# Mutating a minibinder against the nitrate reductase delta subunit

The surface covered by the binder was a largely helical patch of leucines and methionines, bordered by arginines, a lysine and several acidic side chains. It belonged to the nitrate reductase delta subunit from Rhodobacterales, of which the sequence below may represent one domain.

Target sequence: MSQKDSLKRSLEMLESRIESLPDEKRHLLQEDLHMLVERMLEAGLEPPKRVRQLDDFLMEERIEAQFDNMPV

Starting binder, 78 residues: SEEELRMYEETVEILKSILEEVENGLSEEDIDEIFGQIILIRAEAKEFVEDASEEGKEKLEEIIELADEILALLRRLQ

Co-folded model of the target and the binder:
Amino acid sequence: MSQKDSLKRSLEMLESRIESLPDEKRHLLQEDLHMLVERMLEAGLEPPKRVRQLDDFLMEERIEAQFDNMPV
Amino acid sequence: SEEELRMYEETVEILKSILEEVENGLSEEDIDEIFGQIILIRAEAKEFVEDASEEGKEKLEEIIELADEILALLRRLQ
């Protein structure tokens, strides 16, 4: 198994775990997903579209939660 | 449960062994494999920590701390 395949395998396993979680718990693994996505991109690999969309979606939720809690 | 605590303790020992290997140097081929493995271990620990007993939570937090230490070292080797 090539080194690049092990990152892809790990990413697929993490995505599956996130999909298994209740919707309200998916944010717990946002940072972990993003770290794998960034590592794949740094290695010159293209993450699957569904994973990139999930990463973007969870990242947007995290940012919006921070802005919603900002004091006026 | 006591079985869960044993699993967490084994994971801590595995992470300490991996940390030592990273500190002693890795081939570039091994870095990505270990990175992925550590991320998966970290993620699983974060899932379980919310529902763990106080003793289990302590071990799971140790797991997360060791994982973060390994990840920080791996990033410096890039």

The binder lay across this patch mainly by way of its second helix, with further contacts from its third helix and C-terminus. All structures and outcomes described here were predicted by computation, and none was measured. Each mutant was made from the best design so far, the current lead, and its mutations were carried forward only if it ranked higher.

## L40A

Leu40, on the binder's second helix, rested against target Ser10, Met13 and Leu14. The L40A mutant was predicted to be a weaker binder than the starting design. Alanine made no lasting contact with the target, suggesting that a methyl group was too short to reach this mostly nonpolar patch. Leu40 was retained.

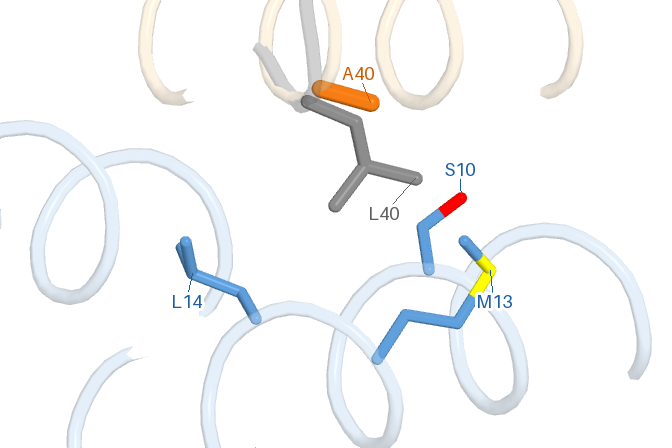
L40A beside target Ser10, Met13 and Leu14, with the old side chain in gray, the new one in orange and target residues in blue. Dashes in these pictures mark polar contacts in a single prediction; a bond that most other predictions lack is treated as absent in the text.

## K46H

Binder Lys46, farther along the same helix, formed a salt bridge with target Asp32 and a hydrogen bond to the backbone of target Leu28. With K46H, the design ranked above the starting sequence in predicted binding and became the current lead. Histidine replaced those interactions with a hydrogen bond to target Asp32, while binder Leu71 lost contact with target Met35. Having fewer rotatable bonds than lysine, histidine may have engaged the aspartate at a smaller cost in conformational freedom.

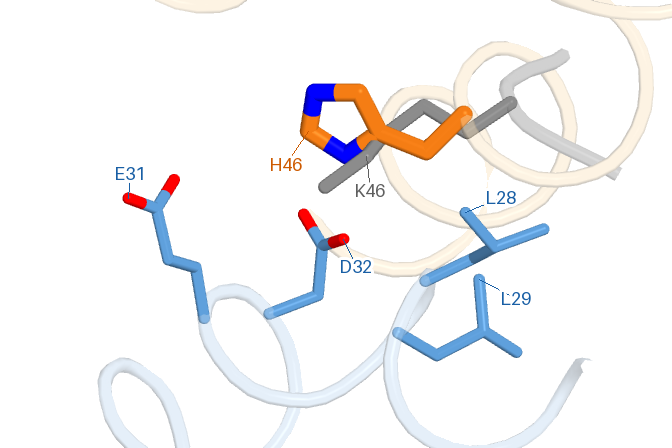
K46H with target Leu28, Leu29, Glu31 and Asp32.

## E33L, F35N and R42S

This mutant combined E33L, F35N and R42S on the second helix. Glu33 had grazed target Ser6, Phe35 had lain against target Leu36 and Arg39, and Arg42 had formed salt bridges with target Glu31 and Asp32. The computed verdict was that the change strongly destabilized binding, and the mutant could not be placed reliably on the target. Losing an aromatic surface along with a complementary charge was a plausible cause, although the individual effects could not be separated.

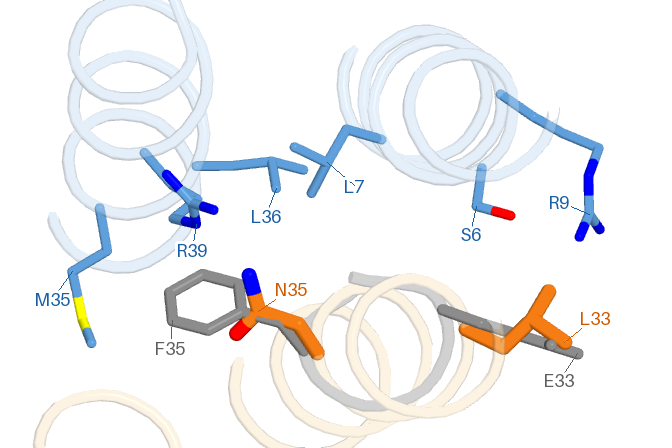
F35N and E33L, laid onto the earlier design's pose, near target Ser6, Leu36 and Arg39.

## F35Y

F35Y added a hydroxyl to the binder ring that contacted target Leu36 and Arg39. This mutant was predicted to bind about as well as the current lead and was not adopted. Tyrosine kept the contact with Arg39 but not with Leu36, suggesting that either aromatic ring could serve against the arginine.

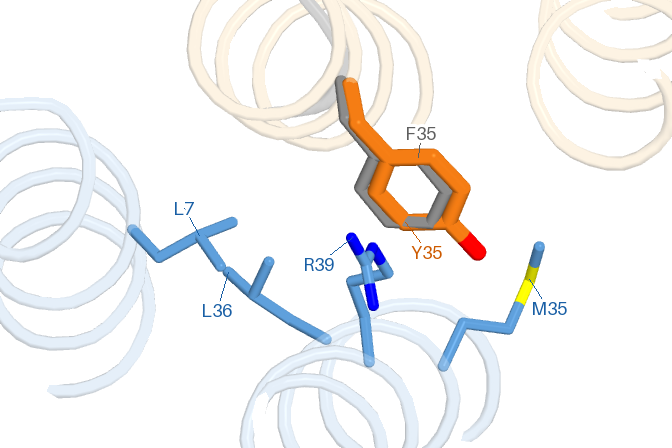
F35Y with target Leu7, Met35, Leu36 and Arg39.

## G36L

Gly36 of the second helix lay just within reach of target Ser10 and Leu36. With G36L, the design ranked far below the current lead as a predicted binder. No dependable model of the complex emerged. Glycine probably allowed the helices to approach closely, leaving no room for a leucine side chain.

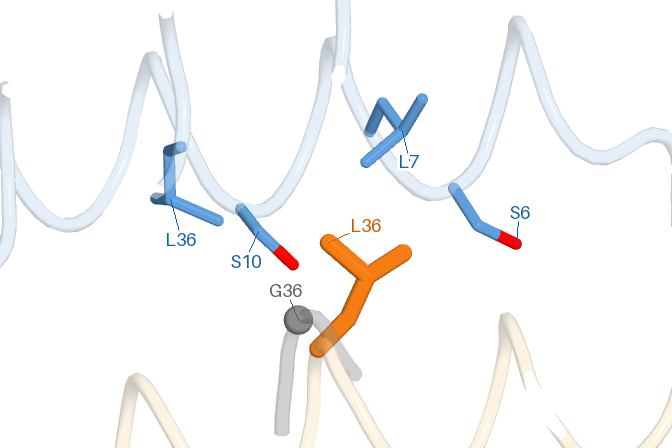
G36L with target Ser6, Leu7, Ser10 and Leu36.

## A43V

A43V enlarged a second-helix alanine that nestled against target Leu29 and Asp32. The change was predicted to be strongly destabilizing for binding. Valine kept those neighbors and reached target Leu14, while binder Arg42 and Leu71 gained contact with target Met35. However, binder His46 lost its hydrogen bond to target Asp32, Glu47 its contact with target Leu21, and Asp51 its salt bridge to target Lys25. The branched side chain may have acted as a wedge, disturbing interactions farther along the helix.

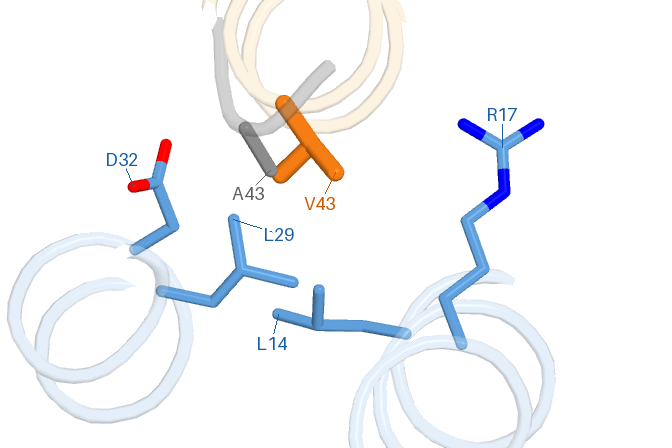
A43V with target Leu14, Arg17, Leu29 and Asp32.

## D32K, A43Y and Q78L

The next mutant carried D32K, A43Y and Q78L. The binder's own Asp32, early in the second helix, had touched target Leu7 and paired with target Arg39. Ala43 had met target Leu29 and Asp32, and the terminal Gln78 had hydrogen-bonded to target Arg39. The mutant was predicted to be a much weaker binder than the current lead, and its position on the target was uncertain. Tyrosine may have crowded a site where even valine fared poorly, although a lysine facing Arg39 or the loss of the terminal hydrogen bond could also have contributed.

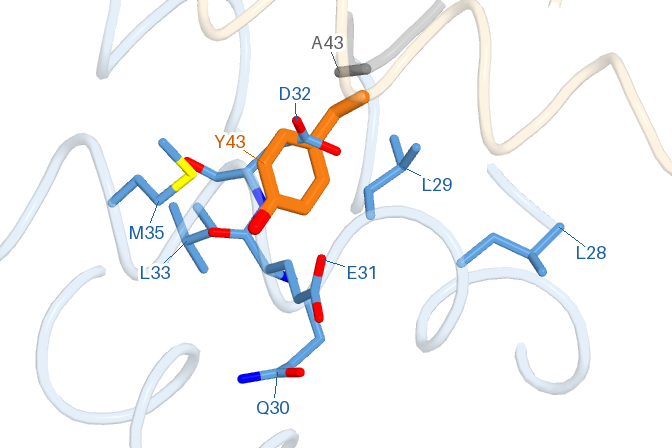
A43Y, laid onto the earlier design's pose, near target Leu29, Asp32 and Met35.

## I39L

Ile39, in the middle of the second helix, sat against target Asp32, Met35 and Leu36. With I39L, predicted binding fell below that of the current lead. Leucine touched the same residues, so the contacts did not explain the loss. The branching of isoleucine may simply have fitted this surface better.

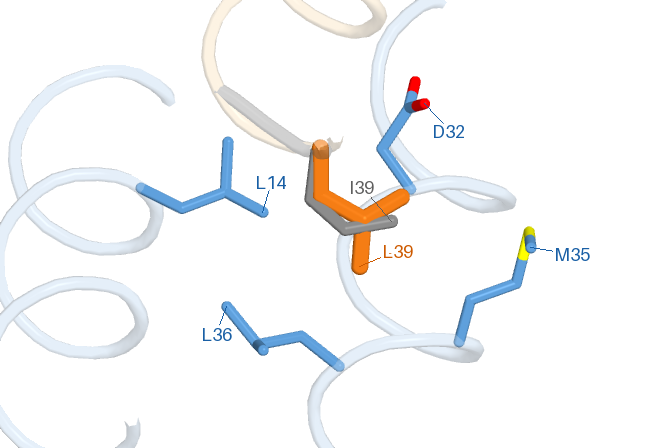
I39L with target Leu14, Asp32, Met35 and Leu36.

## R42L, E47A and D51E

R42L, E47A and D51E altered charged residues along the second helix. Arg42 had paired with target Glu31 and Asp32, Glu47 with target Arg17 while also touching Leu21, and Asp51 with target Lys25. The combination was computed to destabilize binding. Glu51 preserved its salt bridge, but Leu42 only brushed target Asp32 and Met35, and Ala47 scarcely reached target Arg17 and Leu29. The reduced contact at positions 42 and 47 was the likely cause, though neither was isolated here.

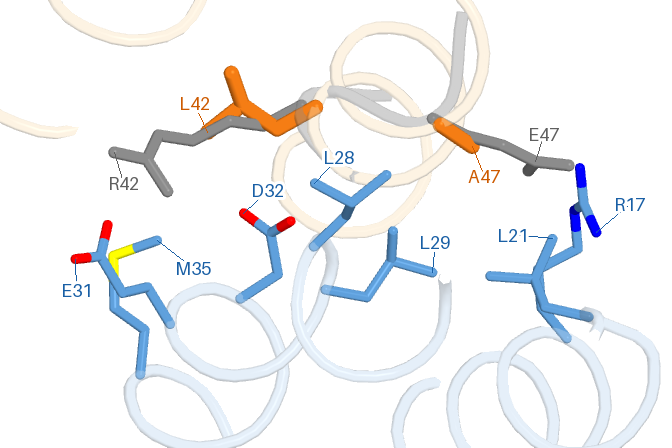
E47A and R42L with target Arg17, Leu21, Leu29, Glu31, Asp32 and Met35.

## F35L, L40I and R75K

This mutant joined F35L and L40I with R75K on the third helix. Phe35 had covered target Leu36 and Arg39, Leu40 had met target Ser10, Met13 and Leu14, and Arg75 had grazed target Met35. It was predicted to bind much more weakly than the current lead. Leu35 exchanged target Leu36 for Met35, which Lys75 also contacted, and Ile40 lost target Ser10. Neighboring binder residues gained some contacts, but Ile39, Arg42 and Ala43 lost their respective links to target Met35, Glu31 and Asp32. Together, these chemically modest mutations apparently disturbed the fit of the central interface.

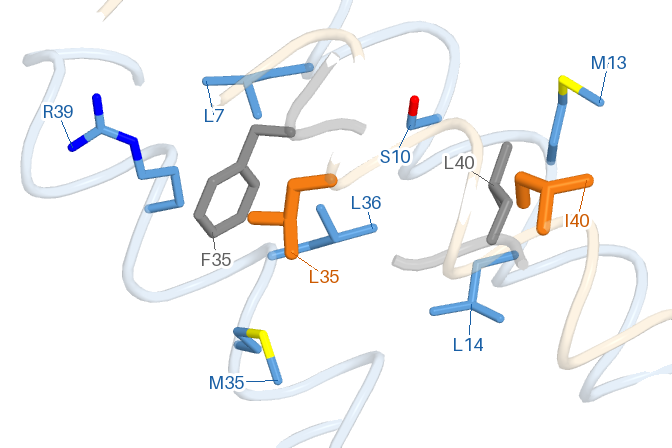
L40I and F35L with target Ser10, Met13, Leu14, Met35, Leu36 and Arg39.

## I34T

Binder Ile34 lay on the second helix but had no persistent contact with the target. With I34T, the design ranked alongside the current lead in predicted binding and was not kept. Threonine also stayed clear of the target, which probably explained the tolerance.

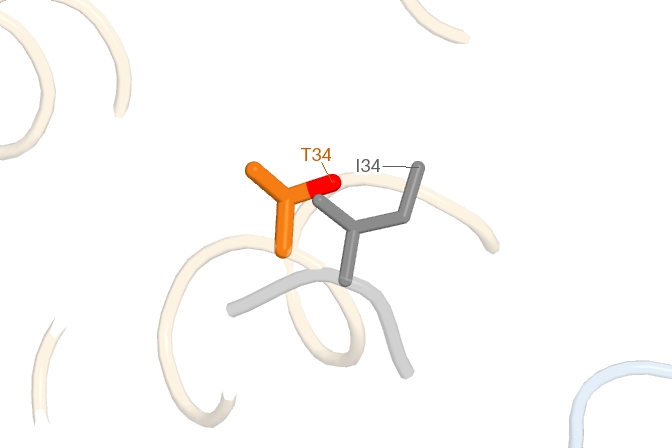
I34T, with no target residue close enough to be drawn.

## R42I

R42I replaced only the binder arginine that bridged target Glu31 and Asp32. The predicted effect on binding was strongly destabilizing, and no reliable bound arrangement was found. Isoleucine could offer the carboxylates neither charge nor side-chain hydrogen bonds. The result pointed to a need for arginine here, consistent with the earlier mutants containing serine or leucine at this position.

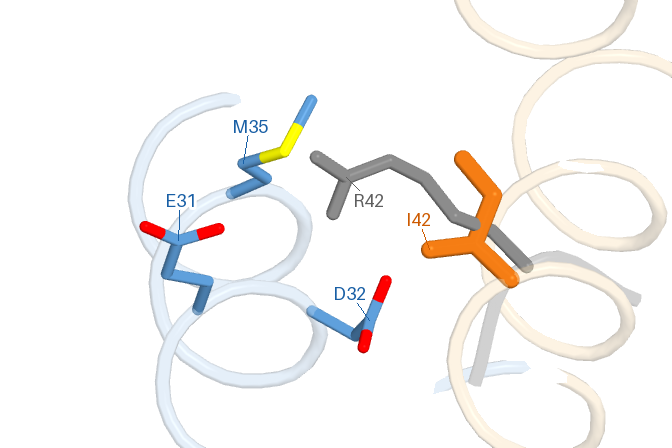
R42I, laid onto the earlier design's pose, near target Glu31, Asp32 and Met35.

## F35A, L40V and R75H

F35A, L40V and R75H replaced the binder residues that had touched target Leu36 and Arg39, the patch around target Met13 and, lightly, target Met35. This mutant was predicted to be a far weaker binder than the current lead. Ala35 retained only target Arg39, Val40 retained only target Ser10, and His75 had no consistent partner. The binder shifted, and its Gln78 no longer rested against target Arg39. The smaller side chains probably left too little nonpolar surface to hold the original position.

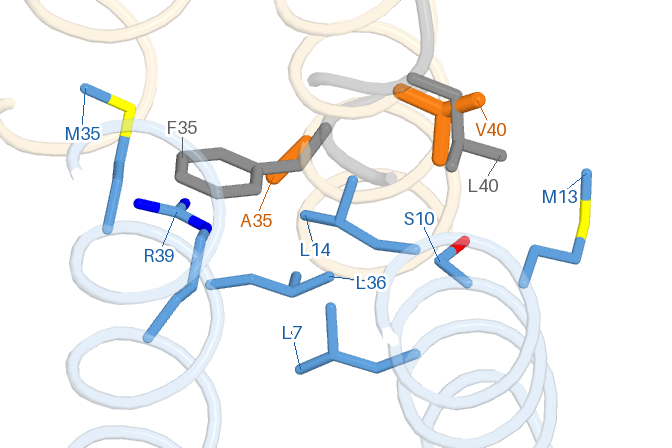
L40V and F35A with target Ser10, Met13, Leu14, Leu36 and Arg39.

## D32E

Binder Asp32 touched target Leu7 and formed a salt bridge with target Arg39. With D32E, predicted binding was about level with the current lead, which stayed in place. The longer glutamate kept these interactions and also reached target Gln3, an addition that apparently made little net difference.

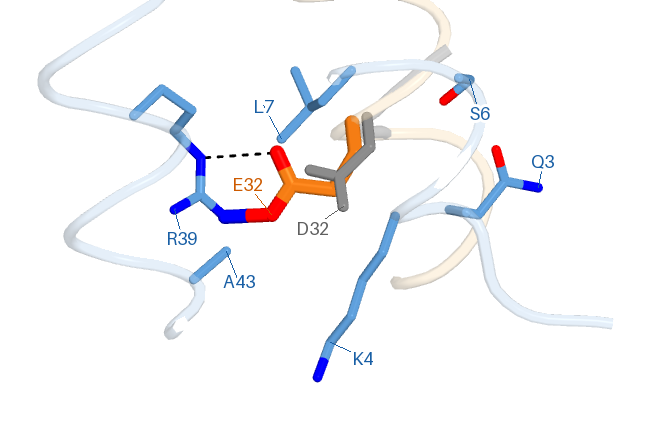
D32E with target Gln3, Leu7 and Arg39.

## E28I

E28I changed a residue near the start of the second helix that only skimmed target Gln3. The computed verdict was neutral for binding, and the mutation was dropped. Isoleucine found no regular partner, although binder Asp30 gained a hydrogen bond to target Ser6. Position 28 seemed too peripheral to matter much.

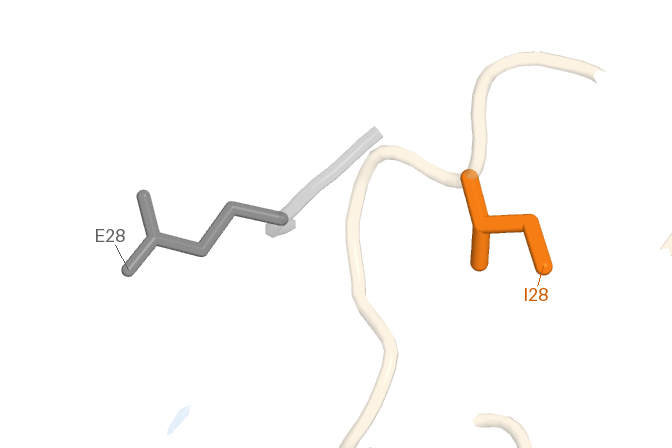
E28I, with the old binder laid onto the new pose and no target residue near enough to be drawn.

## F35E

F35E put an acid in place of the binder ring lying against target Leu36 and Arg39. The mutant was predicted to be a weaker binder than the current lead. Glutamate formed a salt bridge with Arg39 but lost Leu36. Elsewhere, binder Gln78 stopped packing against target Arg39, and Leu71 regained target Met35. Since tyrosine had given up Leu36 without penalty, the likelier cause was the missing aromatic ring, for which a salt bridge appeared to be no substitute.

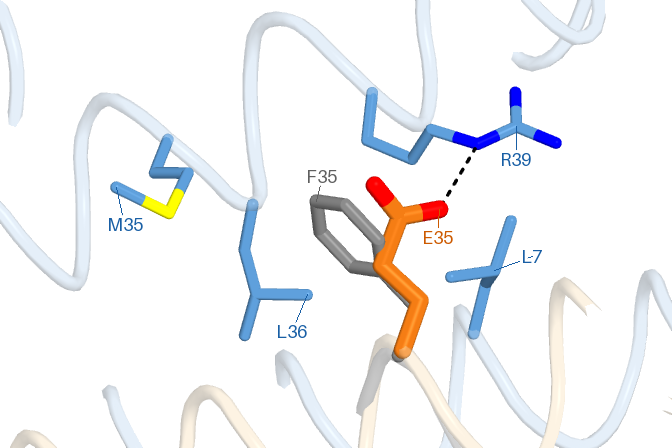
F35E with target Leu7, Met35, Leu36 and Arg39.

## D32A

D32A removed the carboxylate from binder Asp32, the neighbor of target Leu7 and salt-bridge partner of target Arg39. With this mutation, the design ranked above the current lead in predicted binding and replaced it, now carrying K46H and D32A. Alanine sat against target Gln3 and Leu7. The salt bridge disappeared, as did binder Leu40's contact with target Ser10 and Gln78's hydrogen bond to target Arg39, so contacts alone did not explain the gain. Alanine favors helices, and it may also have avoided the cost of stripping water from a charge beside Leu7.

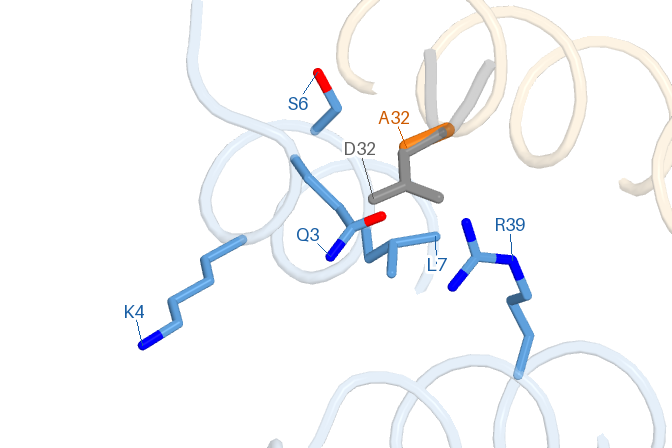
D32A with target Gln3, Leu7 and Arg39.

## E28K, E47I and E65R

E28K, E47I and E65R each replaced a binder glutamate. Glu28 had grazed target Gln3, Glu47 had paired with target Arg17 and touched Leu21, and Glu65, on the third helix, had made no sustained contact. The combination was predicted to stabilize binding and became the current lead. Ile47 lay against target Arg17, Leu21 and Leu29, whereas Lys28 remained marginal and Arg65 unengaged. Binder Glu50 gained contact with target Leu28, and Gln78 hydrogen-bonded to target Arg39 and Glu42. Better nonpolar packing at position 47 was a plausible reason, but it could not be separated from the other mutations or the binder's reduced negative charge.

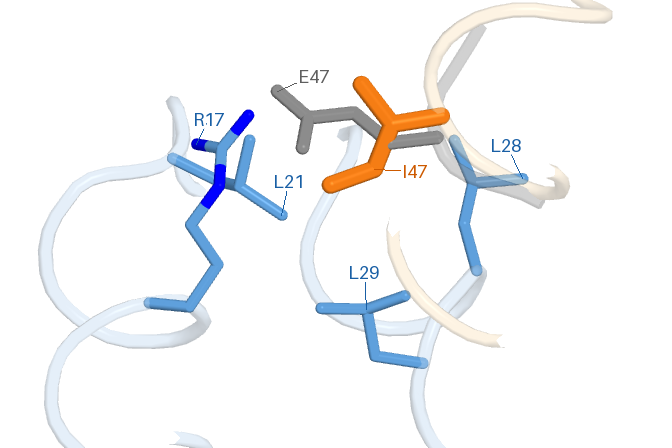
E47I with target Arg17, Leu21, Leu28 and Leu29.

## The final design: E28K, D32A, K46H, E47I and E65R

This last lead was the best design overall, and it ranked far above the starting binder in predicted binding.

Final sequence: SEEELRMYEETVEILKSILEEVENGLSKEDIAEIFGQIILIRAEAHIFVEDASEEGKEKLEEIIRLADEILALLRRLQ

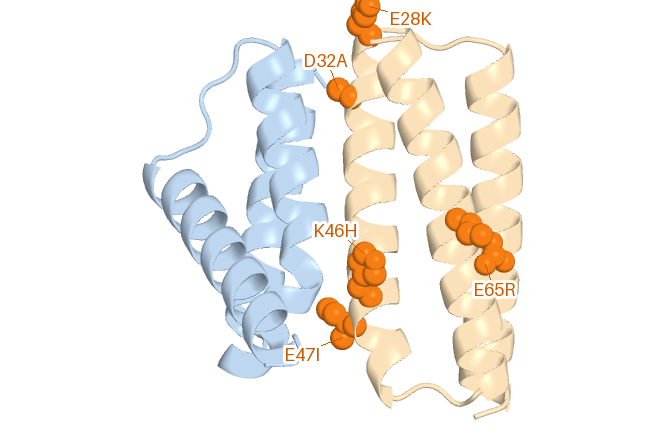
The whole final complex, with the target in pale blue, the binder in pale orange and the side chains that differ from the start as orange spheres.

## What this target wants from a binder

The predictions favored a closely fitted second helix with a nonpolar center. It called for an aromatic ring at binder position 35 against target Arg39, isoleucine at 39 against target Met35 and Leu36, and leucine at 40 against target Met13 and Leu14. Small residues, Gly36 and Ala43, appeared to let the binder sit close.

Opposite target Glu31 and Asp32, the preferred binder residues were Arg42 and, for the aspartate, His46. Toward the ends of the interface, the predictions favored alanine at 32 beside target Leu7 and, as part of a combined change, isoleucine at 47 beside target Leu21 and Leu29. Binder positions 28 and 34 tolerated the mutations tried.

The changes to avoid, by the same predictions, were adding bulk at 36 or 43, shortening Leu40, altering the branching of Ile39, and removing the charge at 42 or the ring at 35. Salt bridges were best judged site by site: charge pairing was favored at the target's acidic patch, whereas uncharged side chains at binder positions 32 and 35 ranked above acids paired with target Arg39.